The target is a DUF4251 domain-containing protein from Bergeyella zoohelcum: MKKIFFVLIFGLSLGAKAQYGTLLRTLERLEKRRGLVQSPIDIQWDGRKFIHIQVSPEGIVEKKILSFDKDKVTLMEVYDDEKNGKITTNLFHGDFVFTRKNILNVRMTYMEKKQMNIPQSLTFLLNQQDDVYYLIESVSKQKWIDQEAITRKNKSKNKK

The starting design is a 66-residue minibinder: MKYDALYKLSLEELKKLEKEVKSRIDAKDNEPYYIPGFEPVPPEDLENLRQYIADIIAFKELEEAQ

A model of the two together, with the target as the first chain:
Amino acid sequence: MKKIFFVLIFGLSLGAKAQYGTLLRTLERLEKRRGLVQSPIDIQWDGRKFIHIQVSPEGIVEKKILSFDKDKVTLMEVYDDEKNGKITTNLFHGDFVFTRKNILNVRMTYMEKKQMNIPQSLTFLLNQQDDVYYLIESVSKQKWIDQEAITRKNKSKNKK
Amino acid sequence: MKYDALYKLSLEELKKLEKEVKSRIDAKDNEPYYIPGFEPVPPEDLENLRQYIADIIAFKELEEAQ
Repeated sequence: MKKIFFVLIFGLSLGAKAQYGTLLRTLERLEKRRGLVQSPIDIQWDGRKFIHIQVSPEGIVEKKILSFDKDKVTLMEVYDDEKNGKITTNLFHGDFVFTRKNILNVRMTYMEKKQMNIPQSLTFLLNQQDDVYYLIESVSKQKWIDQEAITRKNKSKNKK
Repeated sequence: MKYDALYKLSLEELKKLEKEVKSRIDAKDNEPYYIPGFEPVPPEDLENLRQYIADIIAFKELEEAQ
């Protein structure tokens, strides 16, 4: 009983990095076995959020979220320096277009309500493994995982 | 950005705050919105504030997921 309780507490203390990492590892395994999905993906974009998390070499946790609201997109970046108790956030606003059903182009034109001199552009491939939607950023190959995939997994664990 | 301190709030506090901000937006109230410890939020900034809160909630839900 004590060992089981310790494992549960230890798991909760790992936070968002561990939850994201578990899903990322699963997606990478399925990609290696099945390849990328080539068929059209039917997804509701309005209200959807995609999350990317990584740890910099300095140990700063970098959390990013793309949020889609009708014809608009926002990007929030969070830089969490847990060692120094410092959190910095940036919020970008922009628009998006699809080149094809699976290729998403995002253009951020405002940062913190100020128009950017040089817009930030990002290109993603939309993909899906089982019930998990995710974006693959074209240059970095970083994966951004649908928030609903994480929340659904959470509710399944906490279901009474 | 000046809403950085919102990240220090608990998930429950943020969800309550988001409901209050959504309600204020839907009511089209032209009064500034007051959050203890923050500058008054003009009505034209409420949608930006709502987006901040919603995204922080998303991160905190991810962080609290097992």

The site lies mostly on the target's β-strands, where its nonpolar Ile51, Ile65, Met76 and Val78 sit among polar groups such as its Lys49, Lys63 and Thr89. The binder lays helix 3 across this surface, while helix 1 meets the strand carrying target Ile87. All structures and outcomes here come from computational prediction, and none has been confirmed by experiment. Below, residues belong to the binder unless marked as the target's.

## Variant 1: K8Q+F59V

K8Q+F59V is disfavored by the calculation. In the starting design, Lys8 of helix 1 hydrogen-bonds to the backbone of target Gly85, and Phe59 of helix 3 rests on target Lys63, Lys64, Ile65 and Val78. The variant cannot be placed reliably, and neither substitution can be singled out.

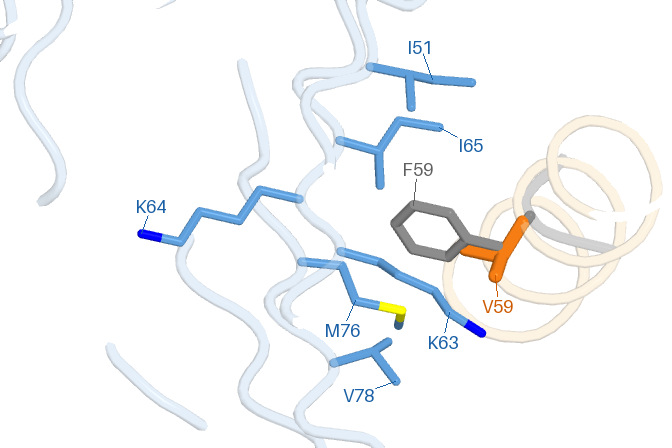
F59V overlaid on the earlier pose near target Lys63, Ile65 and Val78, with the old side chain gray, the new one orange and target residues blue. The close-ups each come from a single predicted structure, whose polar contacts are dashed; some don't hold up in repeat predictions, and the text doesn't count them.

## Variant 2: K8I

K8I is predicted to bind more weakly. Isoleucine's side chain cannot replace lysine's hydrogen bond to target Gly85, but with no dependable pose the cause remains uncertain.

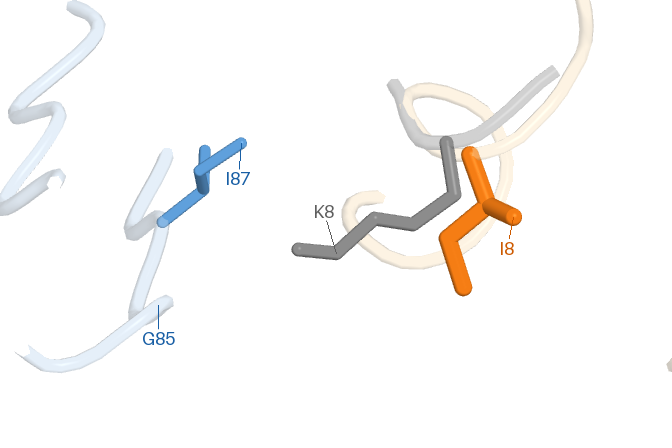
K8I overlaid on the earlier pose beside target Gly85 and Ile87.

## Variant 3: D55N

D55N raises predicted affinity and becomes the working design. In helix 3, Asn55 keeps aspartate's contacts with target Ile65, Met76 and Ser67 but gives up the salt bridge to target Lys49. A neutral amide may be easier to bury beside nonpolar side chains. New hydrogen bonds also appear elsewhere, including Gln51 to target His93 and Glu63 to target Tyr20.

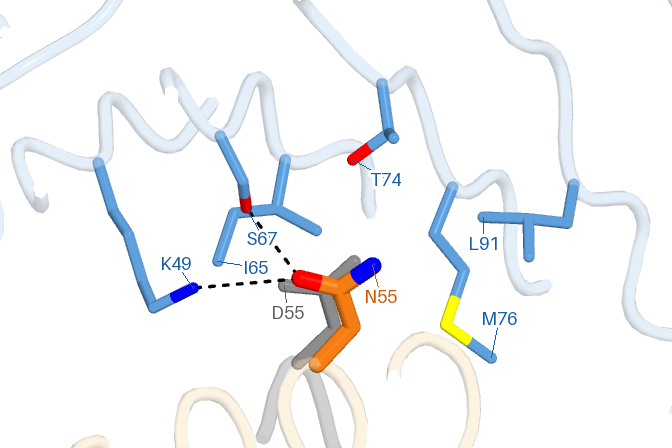
D55N among target Lys49, Ile65, Ser67 and Met76.

## Variant 4: M1F

M1F is predicted to be harmful. The terminal Met1 lies against target Thr89, Asn90 and Glu112, pairing backbones with that threonine. Phe1 finds no lasting contact, perhaps because a rigid ring fits less readily than a flexible chain.

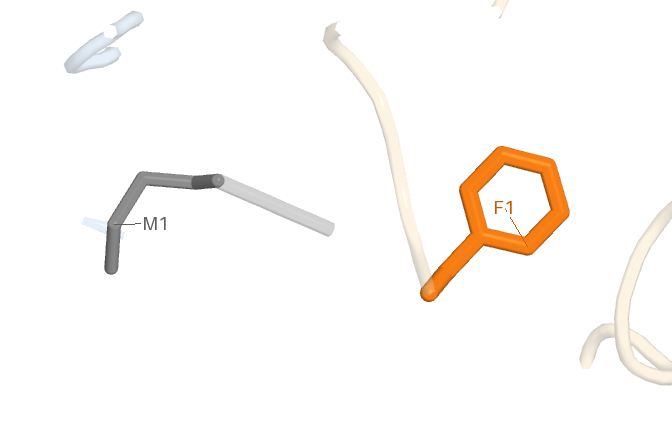
M1F with the old binder overlaid on the new pose and no target residue close enough to draw.

## Variant 5: N48Y

N48Y leaves predicted affinity about unchanged and is not kept. Asn48 in helix 3 touches target Lys113, and tyrosine also reaches target Leu91, His93 and Glu112. However, it gains a hydrogen bond to that glutamate while Tyr52 loses its own, so gains and losses may cancel.

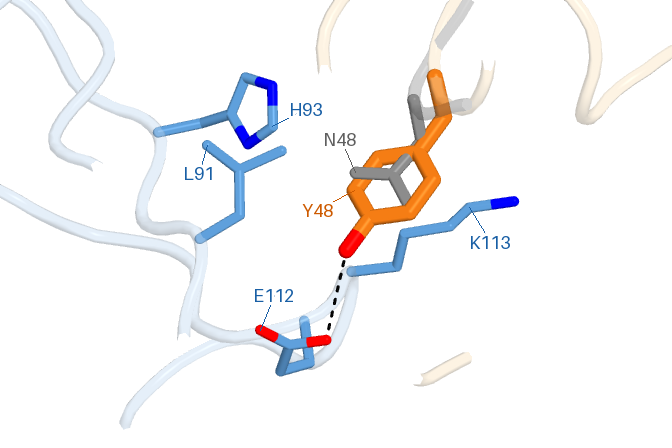
N48Y beside target Leu91, His93, Glu112 and Lys113.

## Variant 6: F59L+L62V

F59L+L62V is predicted to bind far more tightly, and both substitutions join D55N in the working design. Leu59 retains target Lys63 and Ile65, leaves target Lys64, Met76 and Val78, and picks up target Ile51. Val62 stays on target Ile51 and Ile150 but withdraws from target Tyr20 and Leu23. Smaller side chains may let helix 3 seat better, though their separate contributions are unknown.

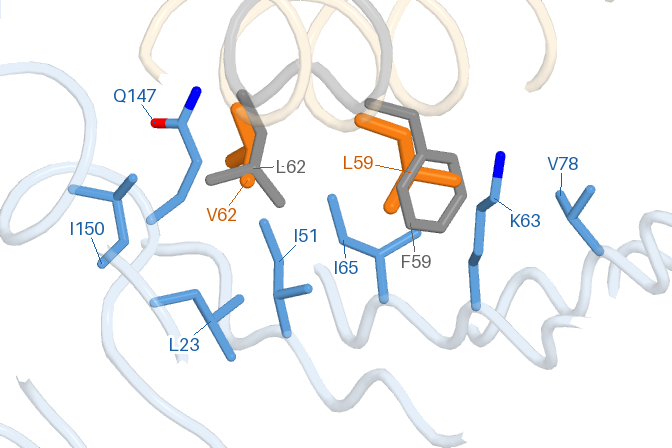
F59L+L62V against target Ile51, Lys63, Ile65 and Ile150.

## Variant 7: E64S

E64S is predicted to be harmless, but is not adopted. Neither side chain at this helix 3 position engages the target consistently.

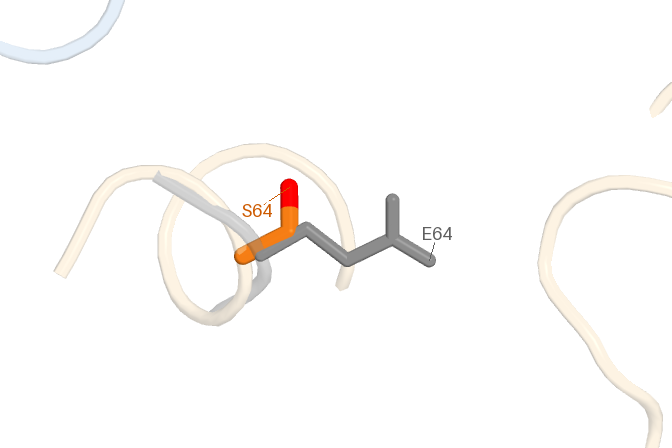
E64S, with no target residue near enough to show.

## Variant 8: A58S

With A58S, computed affinity stays about level, so alanine remains. Both residues touch target Lys49 from helix 3, and a new hydrogen bond from the Ser58 backbone to target Gln147 brings no evident benefit.

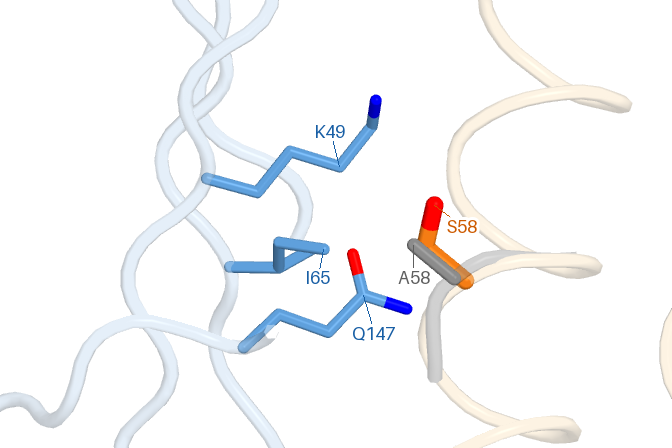
A58S near target Lys49, Ile65 and Gln147.

## Variant 9: K8W+E63V

K8W+E63V is strongly disfavored by the calculation. Glu63 in helix 3 hydrogen-bonds to target Tyr20 and pairs with the charge of target Lys63, which valine's side chain cannot do. The binder adopts a different pose, with Trp8 on target Phe10, whereas Lys8 grazes target Gly85 and Ile87. Either substitution could drive the move.

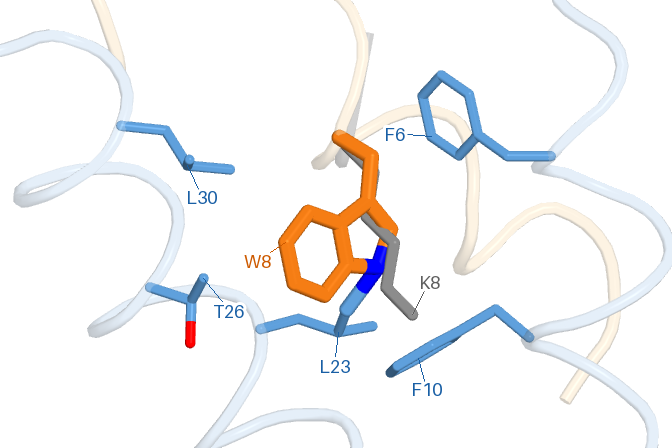
K8W near target Phe6 and Phe10, with the old binder overlaid on the new pose.

## Variant 10: K2N+L59F+V62I

K2N+L59F+V62I is expected to be a much weaker binder. Loop position 2 stays clear of the target. Phe59 trades target Ile51 for target Lys64 and Met76, and Ile62 adds target Tyr20 and Gln147, while Met1 and Asp4 lose their bonds to the backbone of target Thr89. Added bulk on helix 3 plausibly disturbs the fit elsewhere.

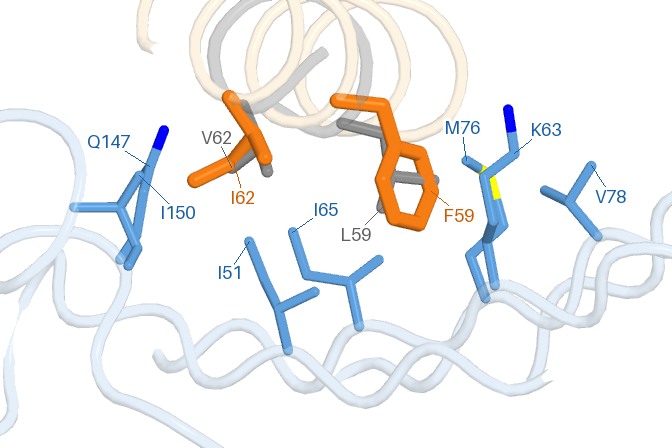
L59F+V62I among target Ile51, Ile65, Met76 and Ile150.

## Variant 11: Y7A+Q51R+V62L

For Y7A+Q51R+V62L, predicted affinity is far lower. Alanine removes the Tyr7 ring, which covers target Val78 and Ile87 and hydrogen-bonds to target Lys63. Arginine replaces the partner of target His93, and leucine enlarges the residue facing target Ile51 and Ile150. No trustworthy pose emerges to show which matters most.

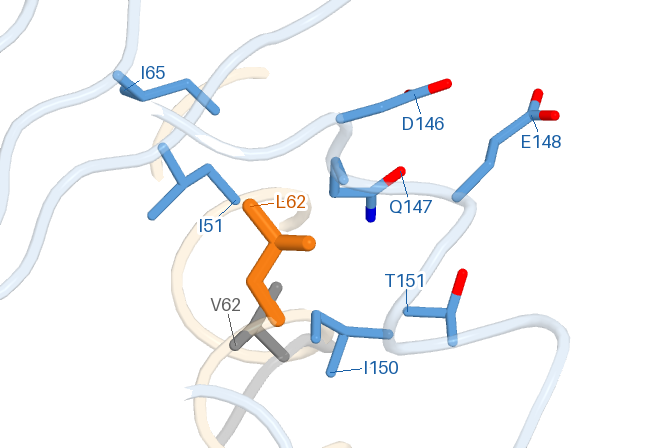
V62L overlaid on the earlier pose near target Ile51, Gln147 and Ile150.

## Variant 12: Y52M+I56V+Q66R

Y52M+I56V+Q66R is predicted to be very harmful. In helix 3, Met52 still meets target Met76 and Leu91 but lacks tyrosine's hydrogen bonds to target Thr89, and the shorter Val56 scarcely reaches target Met76. At the C-terminus, Arg66 loses glutamine's contacts with target Tyr20 and Gly21. Any of these losses could contribute.

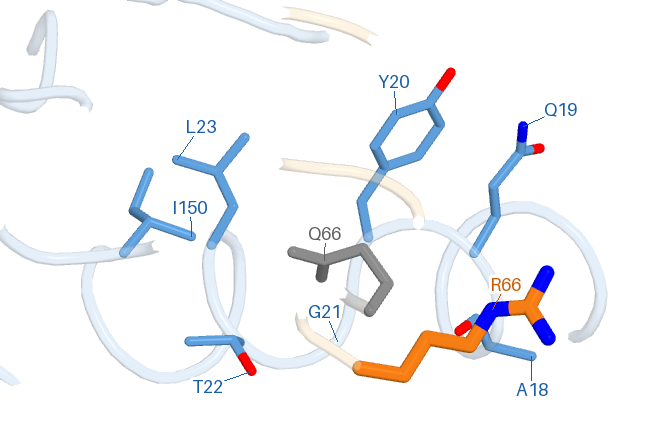
Q66R beside target Gln19, Tyr20, Gly21 and Thr22.

## Variant 13: D4V+Y7W+R50I

D4V+Y7W+R50I is predicted to bind much more weakly. The hydrogen bonds from Asp4 to target Thr89 and from Tyr7 to target Lys63 disappear, as does the salt bridge from Arg50 in helix 3 to target Asp69. Trp7 adds contact with target Met76, apparently too little to compensate.

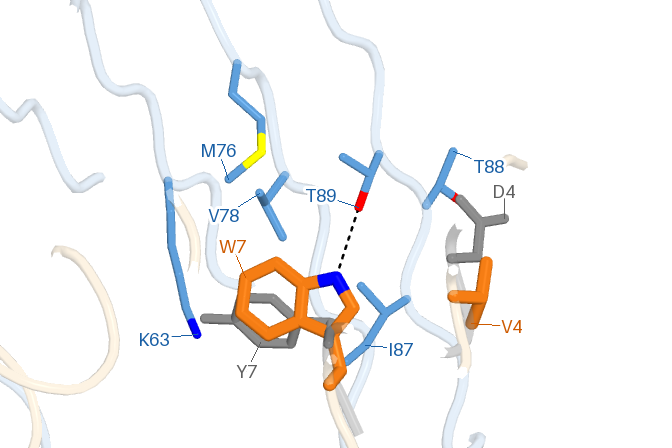
D4V+Y7W near target Lys63, Val78, Ile87 and Thr89.

## Variant 14: D45L+E47I

D45L+E47I sharply lowers predicted affinity. Early in helix 3, Leu45 still touches target Lys113 but cannot form aspartate's salt bridge. Ile47 removes a negative charge near target Asp69, yet gains no contact. The lost charge pair and added nonpolar surface in a polar region may outweigh that relief.

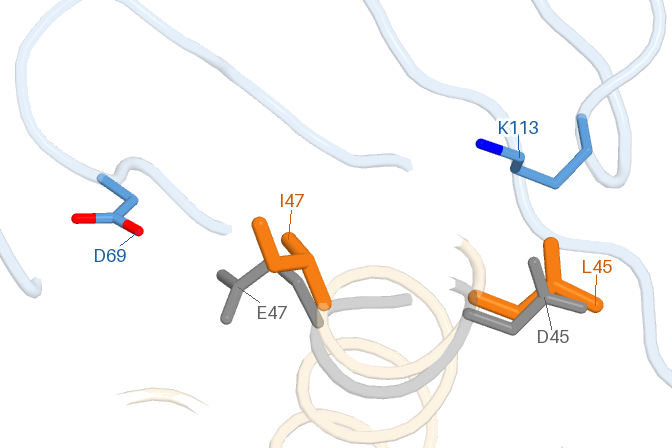
D45L+E47I with target Asp69 and Lys113.

## Variant 15: M1Q+K8H

M1Q+K8H is roughly neutral in the calculation and is not carried forward. Gln1 preserves the backbone pairing with target Thr89, which evidently does not require methionine. His8 leans on target Ile87, which Lys8 only brushes.

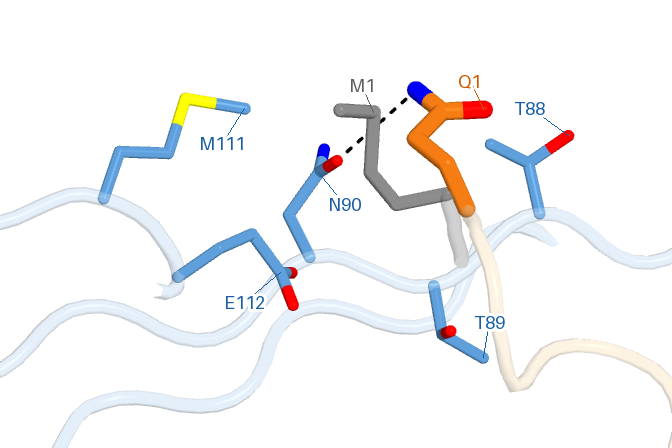
M1Q beside target Thr89, Asn90 and Glu112.

## Variant 16: Q51L+Y52L

Q51L+Y52L is expected to be a far weaker binder. The leucines lose the hydrogen bonds to target His93 and Thr89 and only skim the surface, and the pose shifts. Together with variant 12, this suggests that Tyr52 is an anchor, although it is never changed alone.

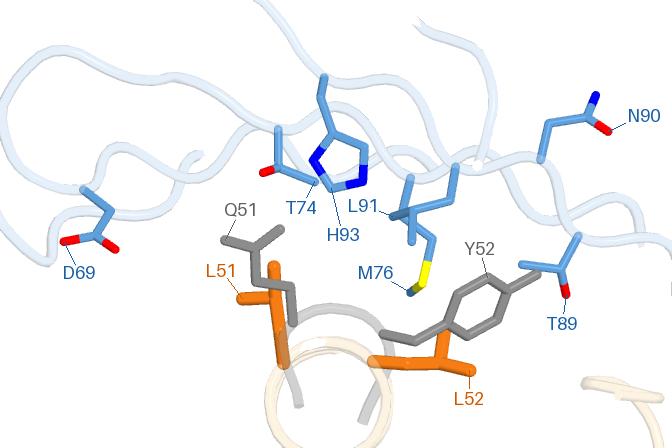
Q51L+Y52L facing target Thr74, Met76, Thr89 and His93.

## Variant 17: R50H+Q51E

R50H+Q51E is disfavored by the calculation. Glu51 keeps the hydrogen bond to target His93 and adds contact with target Thr74, whereas His50 loses the salt bridge to target Asp69. That loss seems the likelier cause, but it is not isolated.

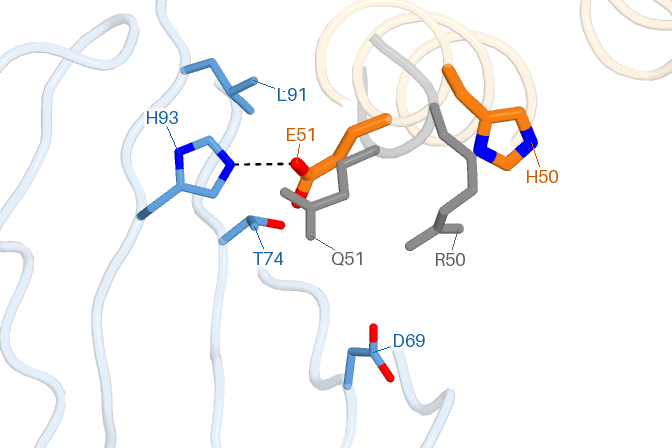
R50H+Q51E near target Asp69, Thr74 and His93.

## Variant 18: K2D+D4G+Q51D

K2D+D4G+Q51D is predicted to be helpful, and all three enter the working design. Asp51 keeps the hydrogen bond to target His93 and now also rests against it. Asp2 just reaches target Ile87, while Gly4 gives up aspartate's bonds to target Thr89. Elsewhere, Lys8 and Tyr52 gain bonds to the backbones of target Gly85 and Leu91, and Met1's backbone pairing and Asp45's salt bridge are lost. The binder may settle better overall, but no single substitution can take the credit.

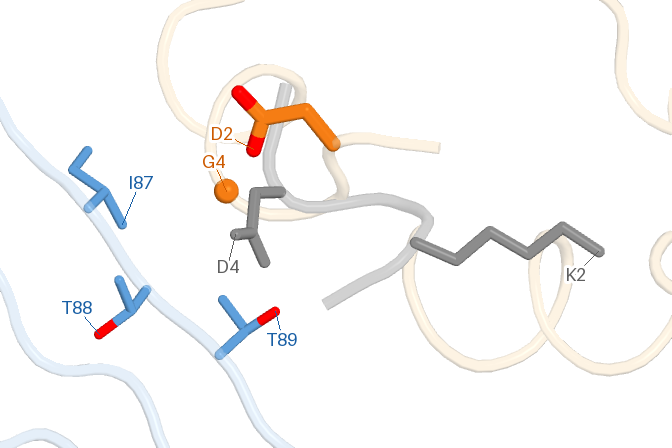
K2D+D4G beside target Ile87, Thr88 and Thr89.

## Variant 19: L59V

L59V makes little difference to predicted affinity, so leucine stays. Valine holds target Lys63 and Ile65 while releasing target Ile51 and Met76, which suggests that leucine's extra reach is dispensable here.

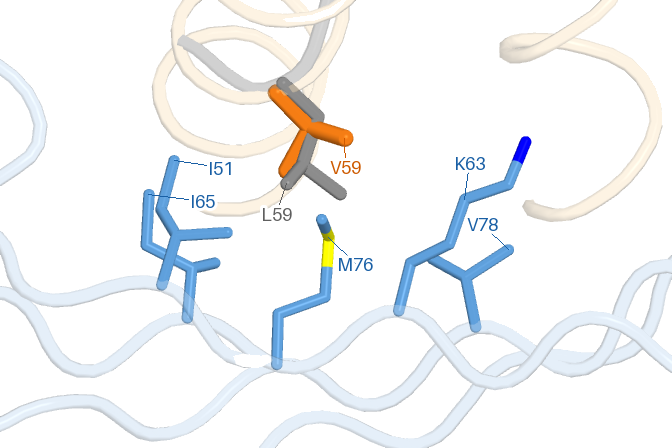
L59V among target Ile51, Lys63, Ile65 and Met76.

## What this target wants

The best design is variant 18, which carries K2D+D4G+Q51D+D55N+F59L+L62V and is predicted to bind far more tightly than the start: MDYGALYKLSLEELKKLEKEVKSRIDAKDNEPYYIPGFEPVPPEDLENLRDYIANIIALKEVEEAQ

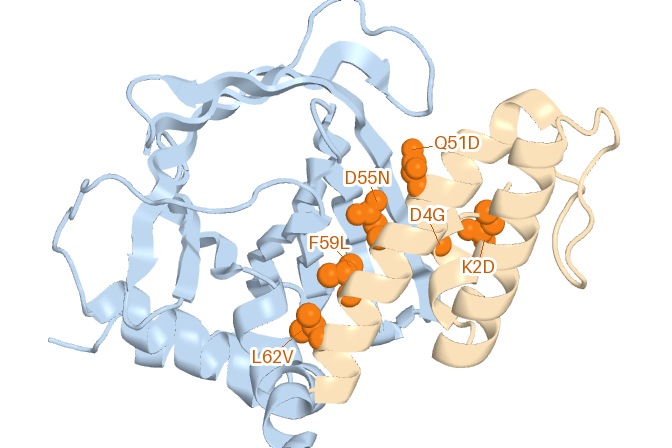
The final complex, with the target pale blue, the binder pale orange and side chains that differ from the start as orange spheres.

The predictions favor an interface carried by helix 3, with compact aliphatic side chains over target Ile51, Ile65 and Ile150: leucine or valine at 59 and valine at 62. They prefer neutral asparagine to aspartate at 55, the only gain traced to a single substitution.

Less directly, the combined variants support Tyr52 against target Met76, Thr89 and Leu91, with Ile56 alongside, and Tyr7 over target Val78 and Ile87. They also point to a hydrogen-bonding residue such as aspartate at 51 for target His93, to Glu63 for target Tyr20 and Lys63, and to keeping Arg50. Positions 58 and 64 tolerate serine.

The calculation disfavors phenylalanine at 1, isoleucine at 8, and combinations that add bulk at 59 and 62 or replace polar contacts with nonpolar side chains. On this surface, touching more of the target does not by itself raise predicted affinity.